The surface this antibody covers on its target, a helix-turn-helix protein, centres on two helical stretches and the loop between them. It is acidic at one end and basic at the other, with a second loop at its edge.

Target sequence: MDWKQIIEEVLEYREINQAELARKTGISTVHIHGLATGKRLHPSFEKGLAIVKLHPDTKKLLEI

Starting antibody Fv: VH: EVQLLESGGGLVQPGGSLRLSCAASGFTVSEFHMSWVRQAPGKGLEWVSSISRNSGTTYYADSVKGRFTISRDNSKNTLYLQMNSLRAEDTAVYYCARTPLLGGSGELSKAVWGQGTTVTVSS VL: QAVLTQPASLSASPGASASLTCTLRSGISVGDYAIYWYQQKPGSPPQYLLRYESDSDKQQGSGVPSRFSGSKDASANAGILLISGLQSEDEADYYCMIKLGYDQVFGGGTKLTVL

Predicted starting complex, target first:
Amino acid sequence: MDWKQIIEEVLEYREINQAELARKTGISTVHIHGLATGKRLHPSFEKGLAIVKLHPDTKKLLEI
Amino acid sequence: EVQLLESGGGLVQPGGSLRLSCAASGFTVSEFHMSWVRQAPGKGLEWVSSISRNSGTTYYADSVKGRFTISRDNSKNTLYLQMNSLRAEDTAVYYCARTPLLGGSGELSKAVWGQGTTVTVSS
Amino acid sequence: QAVLTQPASLSASPGASASLTCTLRSGISVGDYAIYWYQQKPGSPPQYLLRYESDSDKQQGSGVPSRFSGSKDASANAGILLISGLQSEDEADYYCMIKLGYDQVFGGGTKLTVL
């Protein structure tokens, strides 16, 4: 999974910034920023699910 | 100051075409989700089309799919709605709207609507 | 069967409260959607009032007085716009909207009259 791209797609679909994504998912802003810049390659399983649930194509992402 | 100004409305026969423009000032159109929303005389609001920020993915109401095309020209900071195969039920005031960015502050969180441009499709 | 249903009209006295409902079609649960509210006065474009998804996930529009608030009634499958302390300038048409995927769907609108 390309988590940088997933974050960008969620931010665009939801019309939110990284701070609002952090608030919606309960993930720290530092962690979200690390994923968005590619500094972090992937989240933990639970954090990944919280992000994917906000994605416009959740079903497709979960099949991969 | 953030503003949206629609133009290009007019009187057209069924089957005809019009191109609506929405000139933006005070912000960059490609950085926001932008929409066309219409209102027939004496009726409610109806979403017509949207274009997503950055990627420029386009979306259409079923009633206009295949006939209308939303686009933007970043060099002119302008949103467009090309309307083809116009029908009487397309008669409305057409509004251009900017969706606020949630989590932003100040101007970024402000929804902006233009004053509208009138399209009349009459045989 | 409309996706969103709003009563056509509602009347209330100055200083009272008005509760405007936006009912979702059977099969679409209000718990799953943010409800957006707009005000429109005659001859003017709509103005964004607020968005409500939950008490922890809501947004007031810029410059919109706090006497405007959103909520949900799960038993009625409806979004609610509450306007307290009604003023004569609150006389307007009110629209709700939800996003179904990428589509924006508006209700038919409620004309609020303030005596």

Residues are numbered sequentially along each chain, not by an antibody scheme. Every structure and binding change described here comes from computational assessment of predicted interfaces, not from measurement.

Initially, the heavy chain meets target Leu11, Glu12 and the loop from Glu15 to Asn17, while the light chain reaches target Tyr13, Arg23, Lys24 and Pro56. Each step mutates the current lead, the best design so far.

Step 1 combines heavy-chain Pro100→Arg, Leu102→Phe and Gly104→Phe. Leu102 lies against target Ile16 and forms backbone hydrogen bonds with Glu15 and Asn17, which Pro100 and Gly104 respectively graze. Predicted affinity falls. No reliable pose emerges; perhaps the added bulk crowds the target loop.

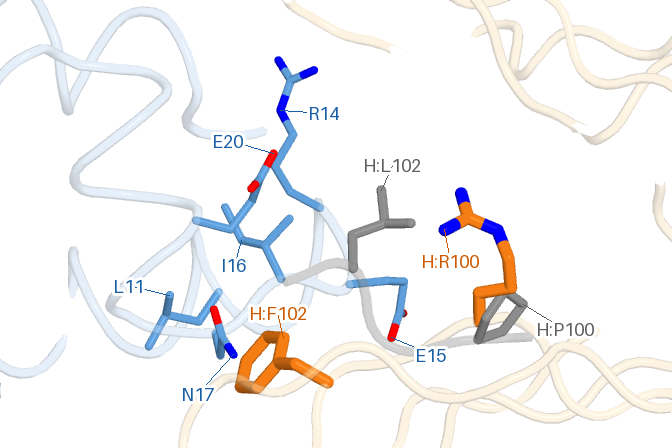
Heavy-chain Leu102→Phe and Pro100→Arg are overlaid on the earlier pose, with old side chains gray, new ones orange and target residues, including Glu15 and Ile16, blue. These views use one predicted model apiece and draw its polar contacts as dashes; a bond that most other predictions lack is treated as absent in the text.

Step 2 makes heavy-chain Ser55→Thr and Leu102→Val with light-chain Lys99→Asp. Ser55 hydrogen-bonds to target Glu12, Leu102 holds the target loop, and Lys99 brushes target Glu15. The set is predicted to be deleterious. The pose is uncertain, but an aspartate near Glu15 could be repelled.

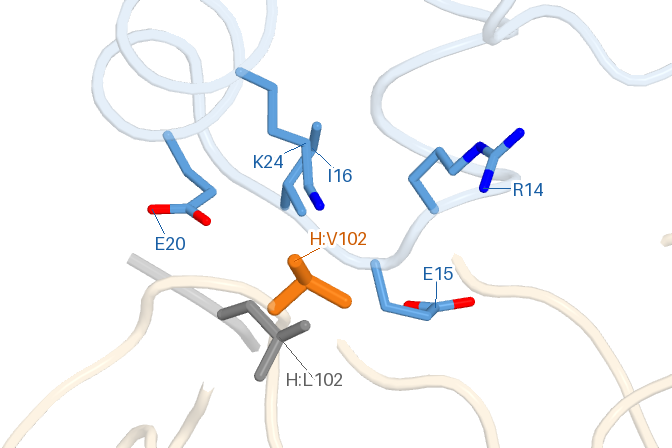
Heavy-chain Leu102→Val is overlaid near target Glu15 and Ile16.

Step 3 introduces heavy-chain Ser52→His, Ser55→Tyr and Gly103→Tyr. Both serines contact target Glu12, and the glycine backbone bonds to target Asn17. These mutations are expected to hurt. Rings may not fit where small residues sat, though no dependable structure confirms this.

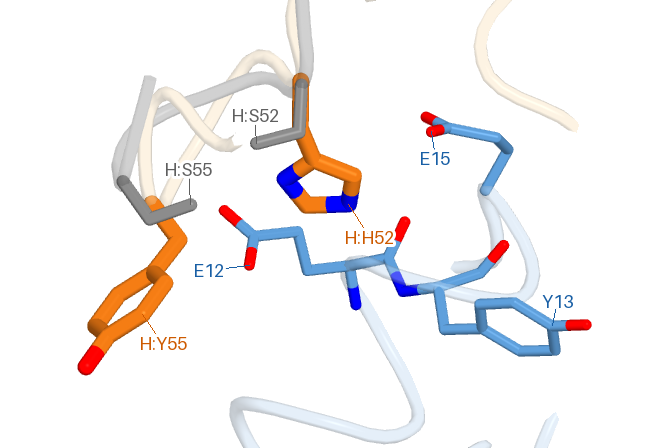
Heavy-chain Ser55→Tyr and Ser52→His are overlaid near target Glu12.

Step 4 pairs heavy-chain His33→Arg and Asn54→Gly. His33 hydrogen-bonds to target Glu15, while Asn54 skims target Glu12. The pair is predicted to be neutral. Arg33 rests against Glu15 without that bond, and Gly54 makes no lasting contact.

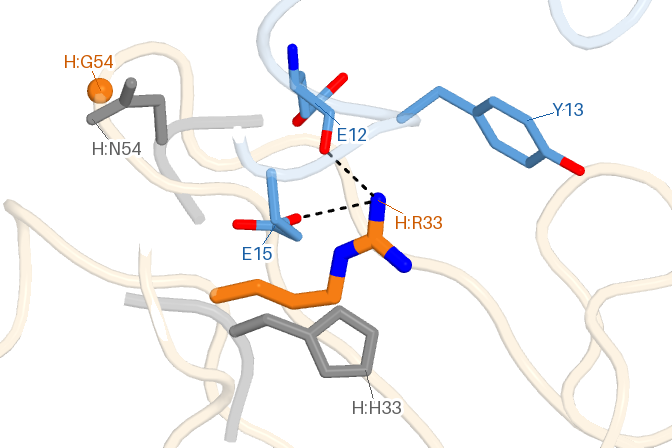
Heavy-chain His33→Arg and Asn54→Gly appear with target Glu12 and Glu15.

Step 5 tries heavy-chain Leu102→Lys and light-chain Tyr102→Lys. The leucine sits on target Ile16, the tyrosine on target Tyr13 and Pro56. Predicted affinity holds about level. Neither lysine engages much, but the antibody shifts and heavy-chain His33 moves from target Glu15 to Glu12, possibly compensating.

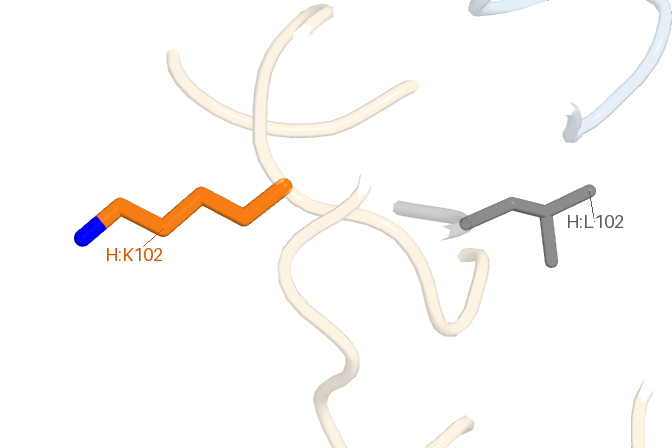
Heavy-chain Leu102→Lys is shown with the old binder laid onto the new pose.

Step 6 makes heavy-chain His33→Arg, Thr99→Ser and Ser109→Gly. The first two touch target Glu15; Ser109 has no stable partner. The predicted effect is neutral. Arg33 now forms a salt bridge to Glu15 and Ser99 a hydrogen bond, but heavy-chain Arg53 loses its own bridge there, so gains and losses may cancel.

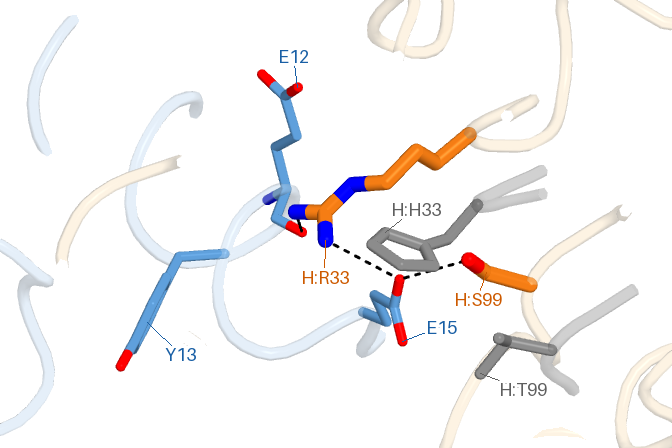
Heavy-chain His33→Arg and Thr99→Ser appear with target Glu12 and Glu15.

Step 7 combines heavy-chain Ser52→Arg and Arg53→Lys with light-chain Asp57→Asn. Ser52 touches target Glu12, Arg53 bonds to target Glu15 and nearby backbone, and Asp57 pairs with target Arg23 and Lys24. Predicted affinity is little changed. In a shifted pose, Lys53 disengages, perhaps offset by Arg52 bridging to Glu12 and Asn57 bonding to target Glu15 and Glu20.

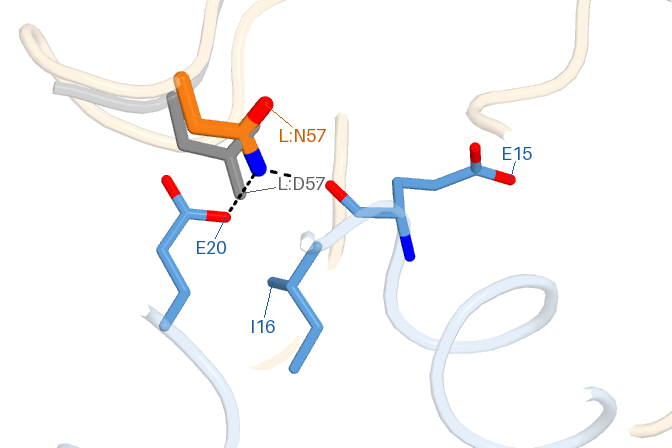
Light-chain Asp57→Asn appears in the new pose with target Glu15 and Glu20.

Step 8, still from the starting design, makes heavy-chain Thr99→Ser and Gly104→Leu with light-chain Tyr36→Asn. Thr99 rests on target Glu15, Gly104 grazes target Asn17, and Tyr36 lacks a steady contact. Predicted affinity rises sharply, and this becomes the current lead. The new side chains hardly touch the target, so their contacts do not explain the gain. Together they may favor the accompanying shift in pose, in which heavy-chain His33 and Arg53 trade Glu15 for target Glu12.

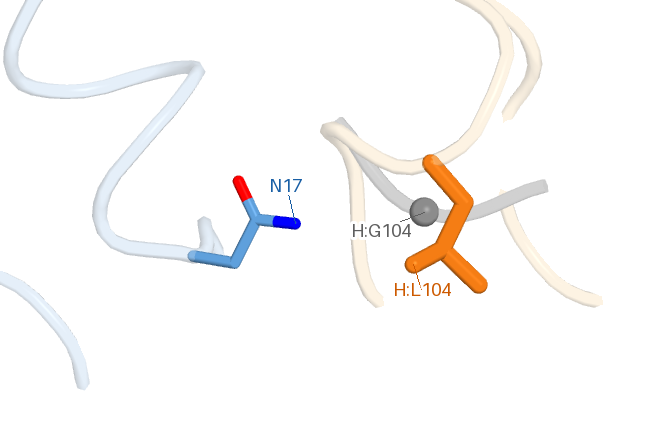
Heavy-chain Gly104→Leu appears beside target Asn17.

Step 9 introduces light-chain Glu53→Tyr and Asp57→Tyr. In the current lead, these acids form salt bridges with target Arg14 and Lys24, respectively. The change is expected to hurt. The antibody docks differently, with both rings against target Ile16, and this packing apparently cannot replace the charge pairs.

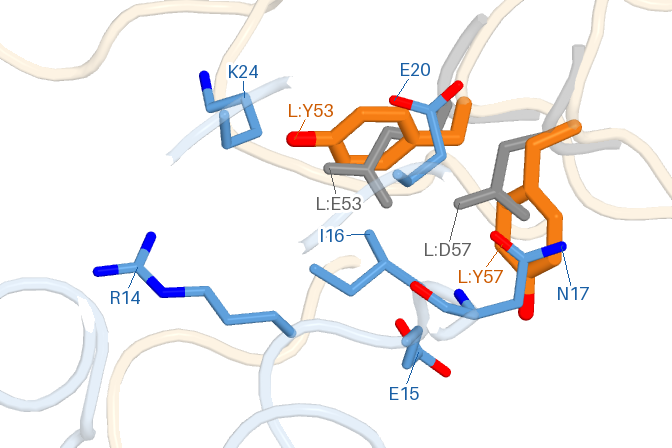
Light-chain Glu53→Tyr and Asp57→Tyr appear in the new pose with target Arg14, Ile16 and Lys24.

Step 10 makes heavy-chain Ser52→Asn and Arg53→Tyr with light-chain Arg51→Ile. Ser52 touches target Glu12, Arg53 bridges to it and bonds to the target Ile16 backbone, and Arg51 pairs with target Glu15. Predicted affinity falls steeply. No pose is trustworthy, but removing two positive charges facing glutamates is a plausible cause.

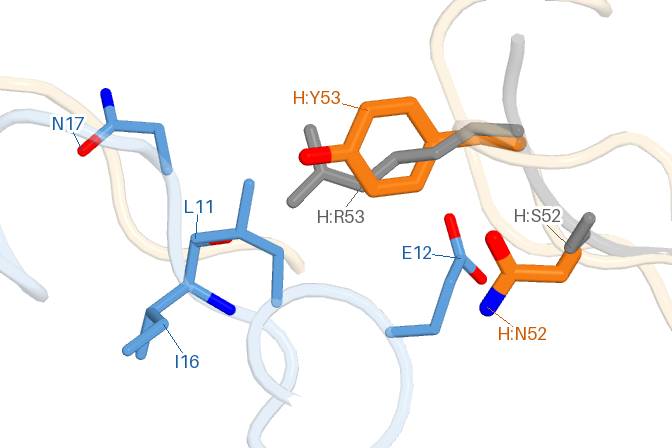
Heavy-chain Arg53→Tyr and Ser52→Asn are overlaid near target Glu12 and Ile16.

Step 11 pairs heavy-chain Ser99→Met with light-chain Asp57→Arg. Ser99 brushes target Glu15, and Asp57 bridges to target Lys24. The pair is predicted to be strongly deleterious. The geometry is unresolved, although target Arg23 and Lys24 would probably repel the arginine.

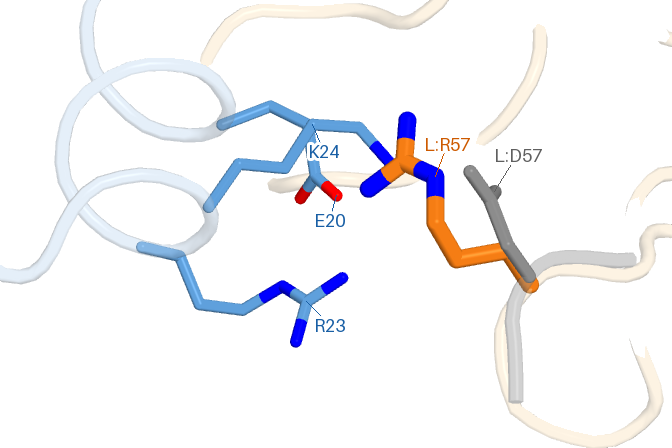
Light-chain Asp57→Arg is overlaid near target Arg23 and Lys24.

Step 12 tries heavy-chain His33→Asn and Arg53→Lys, replacing two residues bonded to target Glu12. Predicted affinity falls. Asn33 bonds to the Glu12 backbone, while Lys53 merely lies against that residue. Lysine keeps the charge but seems unable to reproduce the bonding of arginine's broad guanidinium group.

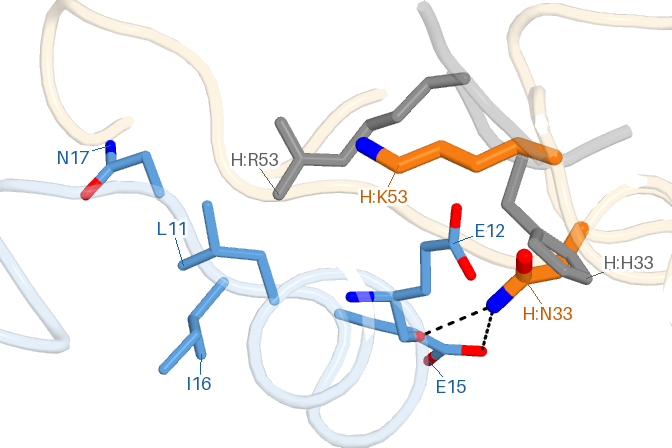
Heavy-chain Arg53→Lys and His33→Asn appear with target Glu12, Glu15 and Ile16.

Step 13 combines heavy-chain Arg53→Gln with light-chain Gly101→Leu. Arg53 holds target Glu12 and Ile16; Gly101 skims target Tyr13 and Pro56. The combination is predicted to be deleterious. The pose shifts, with Gln53 bonding to the target Glu15 backbone and Leu101 meeting Pro56, which may not repay the lost salt bridge.

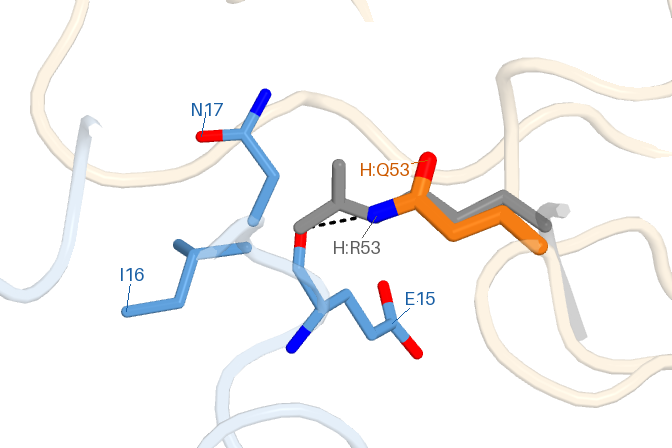
Heavy-chain Arg53→Gln appears in the new pose with target Glu15, Ile16 and Asn17.

Step 14 makes heavy-chain Arg53→Glu and light-chain Tyr33→Phe. The arginine pairs with target Glu12, and the tyrosine lightly touches target Tyr13. This is expected to hurt badly. The pose is doubtful, but repulsion between the new glutamate and Glu12 is a likely contributor.

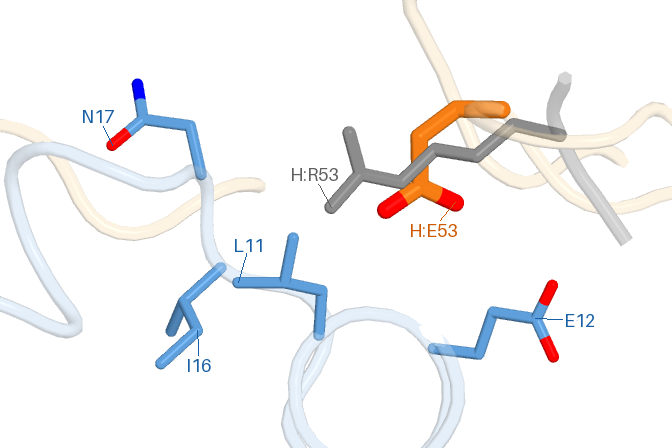
Heavy-chain Arg53→Glu appears with target Glu12 and Ile16.

Step 15 introduces heavy-chain Pro100→Glu and Gly103→Asn. Pro100 grazes target Glu15, and the Gly103 backbone bonds to target Asn17. Predicted affinity drops. Glu100 finds no steady partner, Asn103 only brushes target Glu20 and Arg23, and heavy-chain His33 and Arg53 lose their bonds to target Glu12. An acid near Glu15, or the loss of glycine's flexibility, may unsettle the interface.

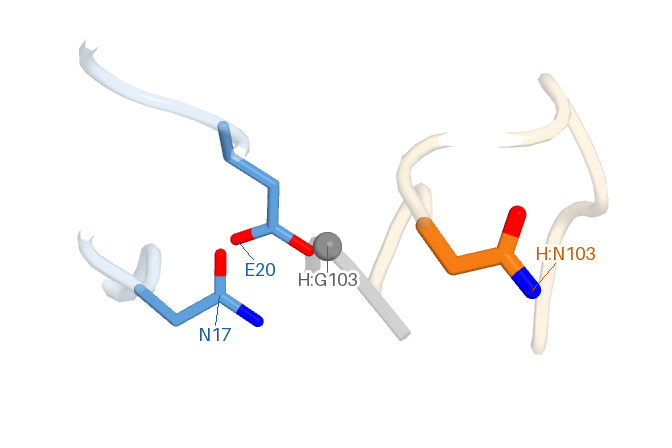
Heavy-chain Gly103→Asn appears with target Asn17 and Glu20.

Step 16 combines heavy-chain Arg53→Asp, Gly103→Ser and Leu104→Ile. Arg53 bridges to target Glu12, while Gly103 bonds to target Asn17 and Leu104 skims it. A large fall in affinity is predicted. No reliable pose results, but an acid facing Glu12 is again suspect.

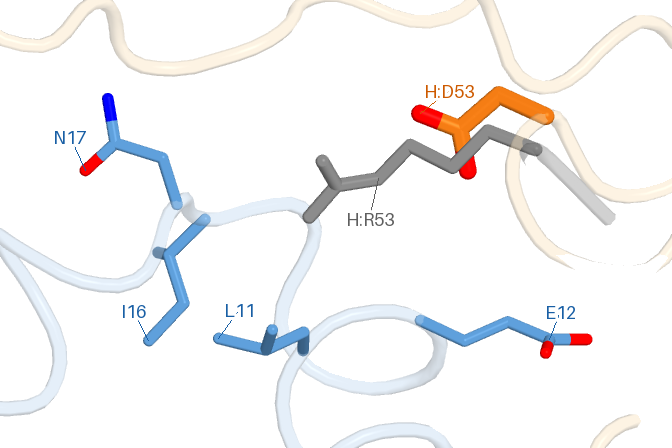
Heavy-chain Arg53→Asp appears with target Glu12 and Ile16.

Step 17 makes light-chain Arg51→Asn, Gly101→Ile and Tyr102→Leu. Arg51 pairs with target Glu15, and Gly101 grazes target Tyr13 and Pro56. Tyr102 lies against target Glu12, Tyr13 and Pro56 and bonds to the Glu9 backbone. The set is predicted to be strongly deleterious. With the pose uncertain, losing the salt bridge and the aromatic ring is only a possible explanation.

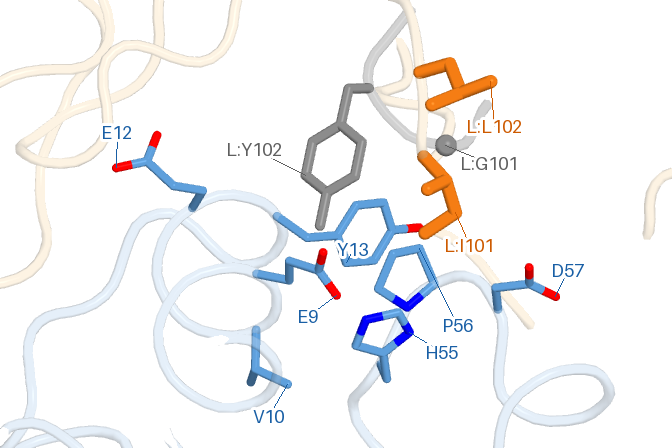
Light-chain Tyr102→Leu and Gly101→Ile are overlaid near target Glu9, Tyr13 and Pro56.

Step 18 pairs heavy-chain His33→Val and Pro100→Gln. His33 hydrogen-bonds to target Glu12, and Pro100 brushes target Glu15. The pair is predicted to be beneficial and is carried forward. Val33 rests against Glu12, heavy-chain Ser52 gains a hydrogen bond to it, and Gln100 bonds to Glu15. Unlike proline, glutamine can donate a hydrogen bond to a carboxylate, and these gains may outweigh heavy-chain Arg53 losing its salt bridge and its bond to target Ile16.

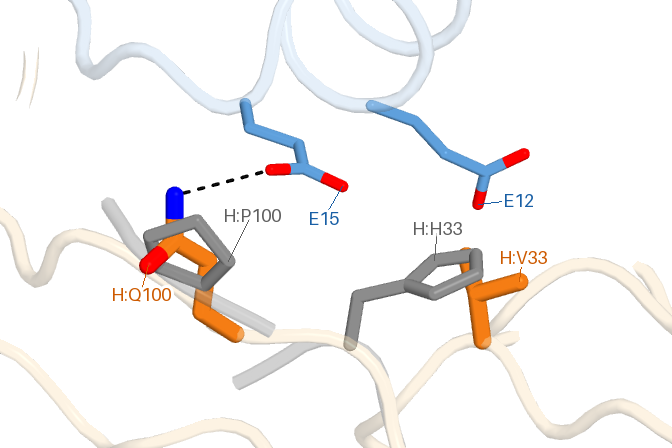
Heavy-chain His33→Val and Pro100→Gln appear with target Glu12 and Glu15.

The best design overall therefore carries heavy-chain His33→Val, Thr99→Ser, Pro100→Gln and Gly104→Leu with light-chain Tyr36→Asn. Its predicted affinity is far above that of the start, and its interface is confidently modelled.

Final sequence: VH: EVQLLESGGGLVQPGGSLRLSCAASGFTVSEFVMSWVRQAPGKGLEWVSSISRNSGTTYYADSVKGRFTISRDNSKNTLYLQMNSLRAEDTAVYYCARSQLLGLSGELSKAVWGQGTTVTVSS VL: QAVLTQPASLSASPGASASLTCTLRSGISVGDYAINWYQQKPGSPPQYLLRYESDSDKQQGSGVPSRFSGSKDASANAGILLISGLQSEDEADYYCMIKLGYDQVFGGGTKLTVL

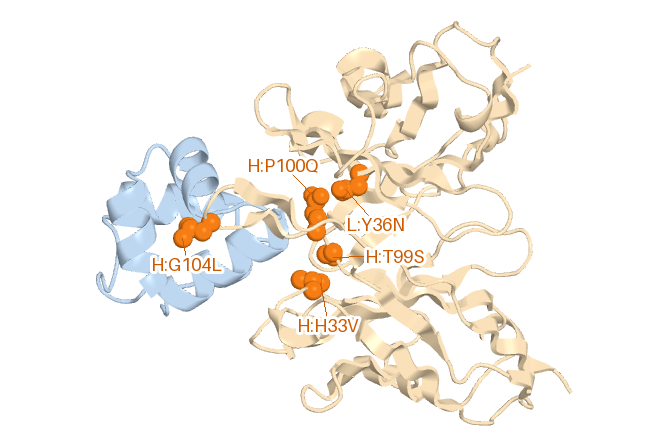
The final complex shows the target in pale blue and the binder in pale orange, with mutated side chains as orange spheres.

For this target, the predictions favor matching both charged regions, though no mutation was tested alone. Target Glu12 is served by heavy-chain Val33, Ser52 and Arg53, and target Glu15 by a neutral hydrogen-bond donor, heavy-chain Gln100, and a positive partner, light-chain Lys99. Acids at light-chain positions 53 and 57 suit target Arg14 and Lys24.

Around these, the predictions favor leucines at heavy-chain positions 102 and 104, covering target Ile16 to Gln18 and Glu20, with a glycine between them whose backbone bonds to Asn17. Light-chain Gly101 offers its backbone to target Tyr13, and light-chain Tyr102 an aromatic surface to target Pro56.

The combinations to avoid are those that put an acid at heavy-chain position 53, put arginine at light-chain position 57 or remove light-chain Arg51, all of which came with large predicted losses. Every set that replaced heavy-chain Gly103 also lowered predicted affinity, and none that replaced heavy-chain Arg53 raised it.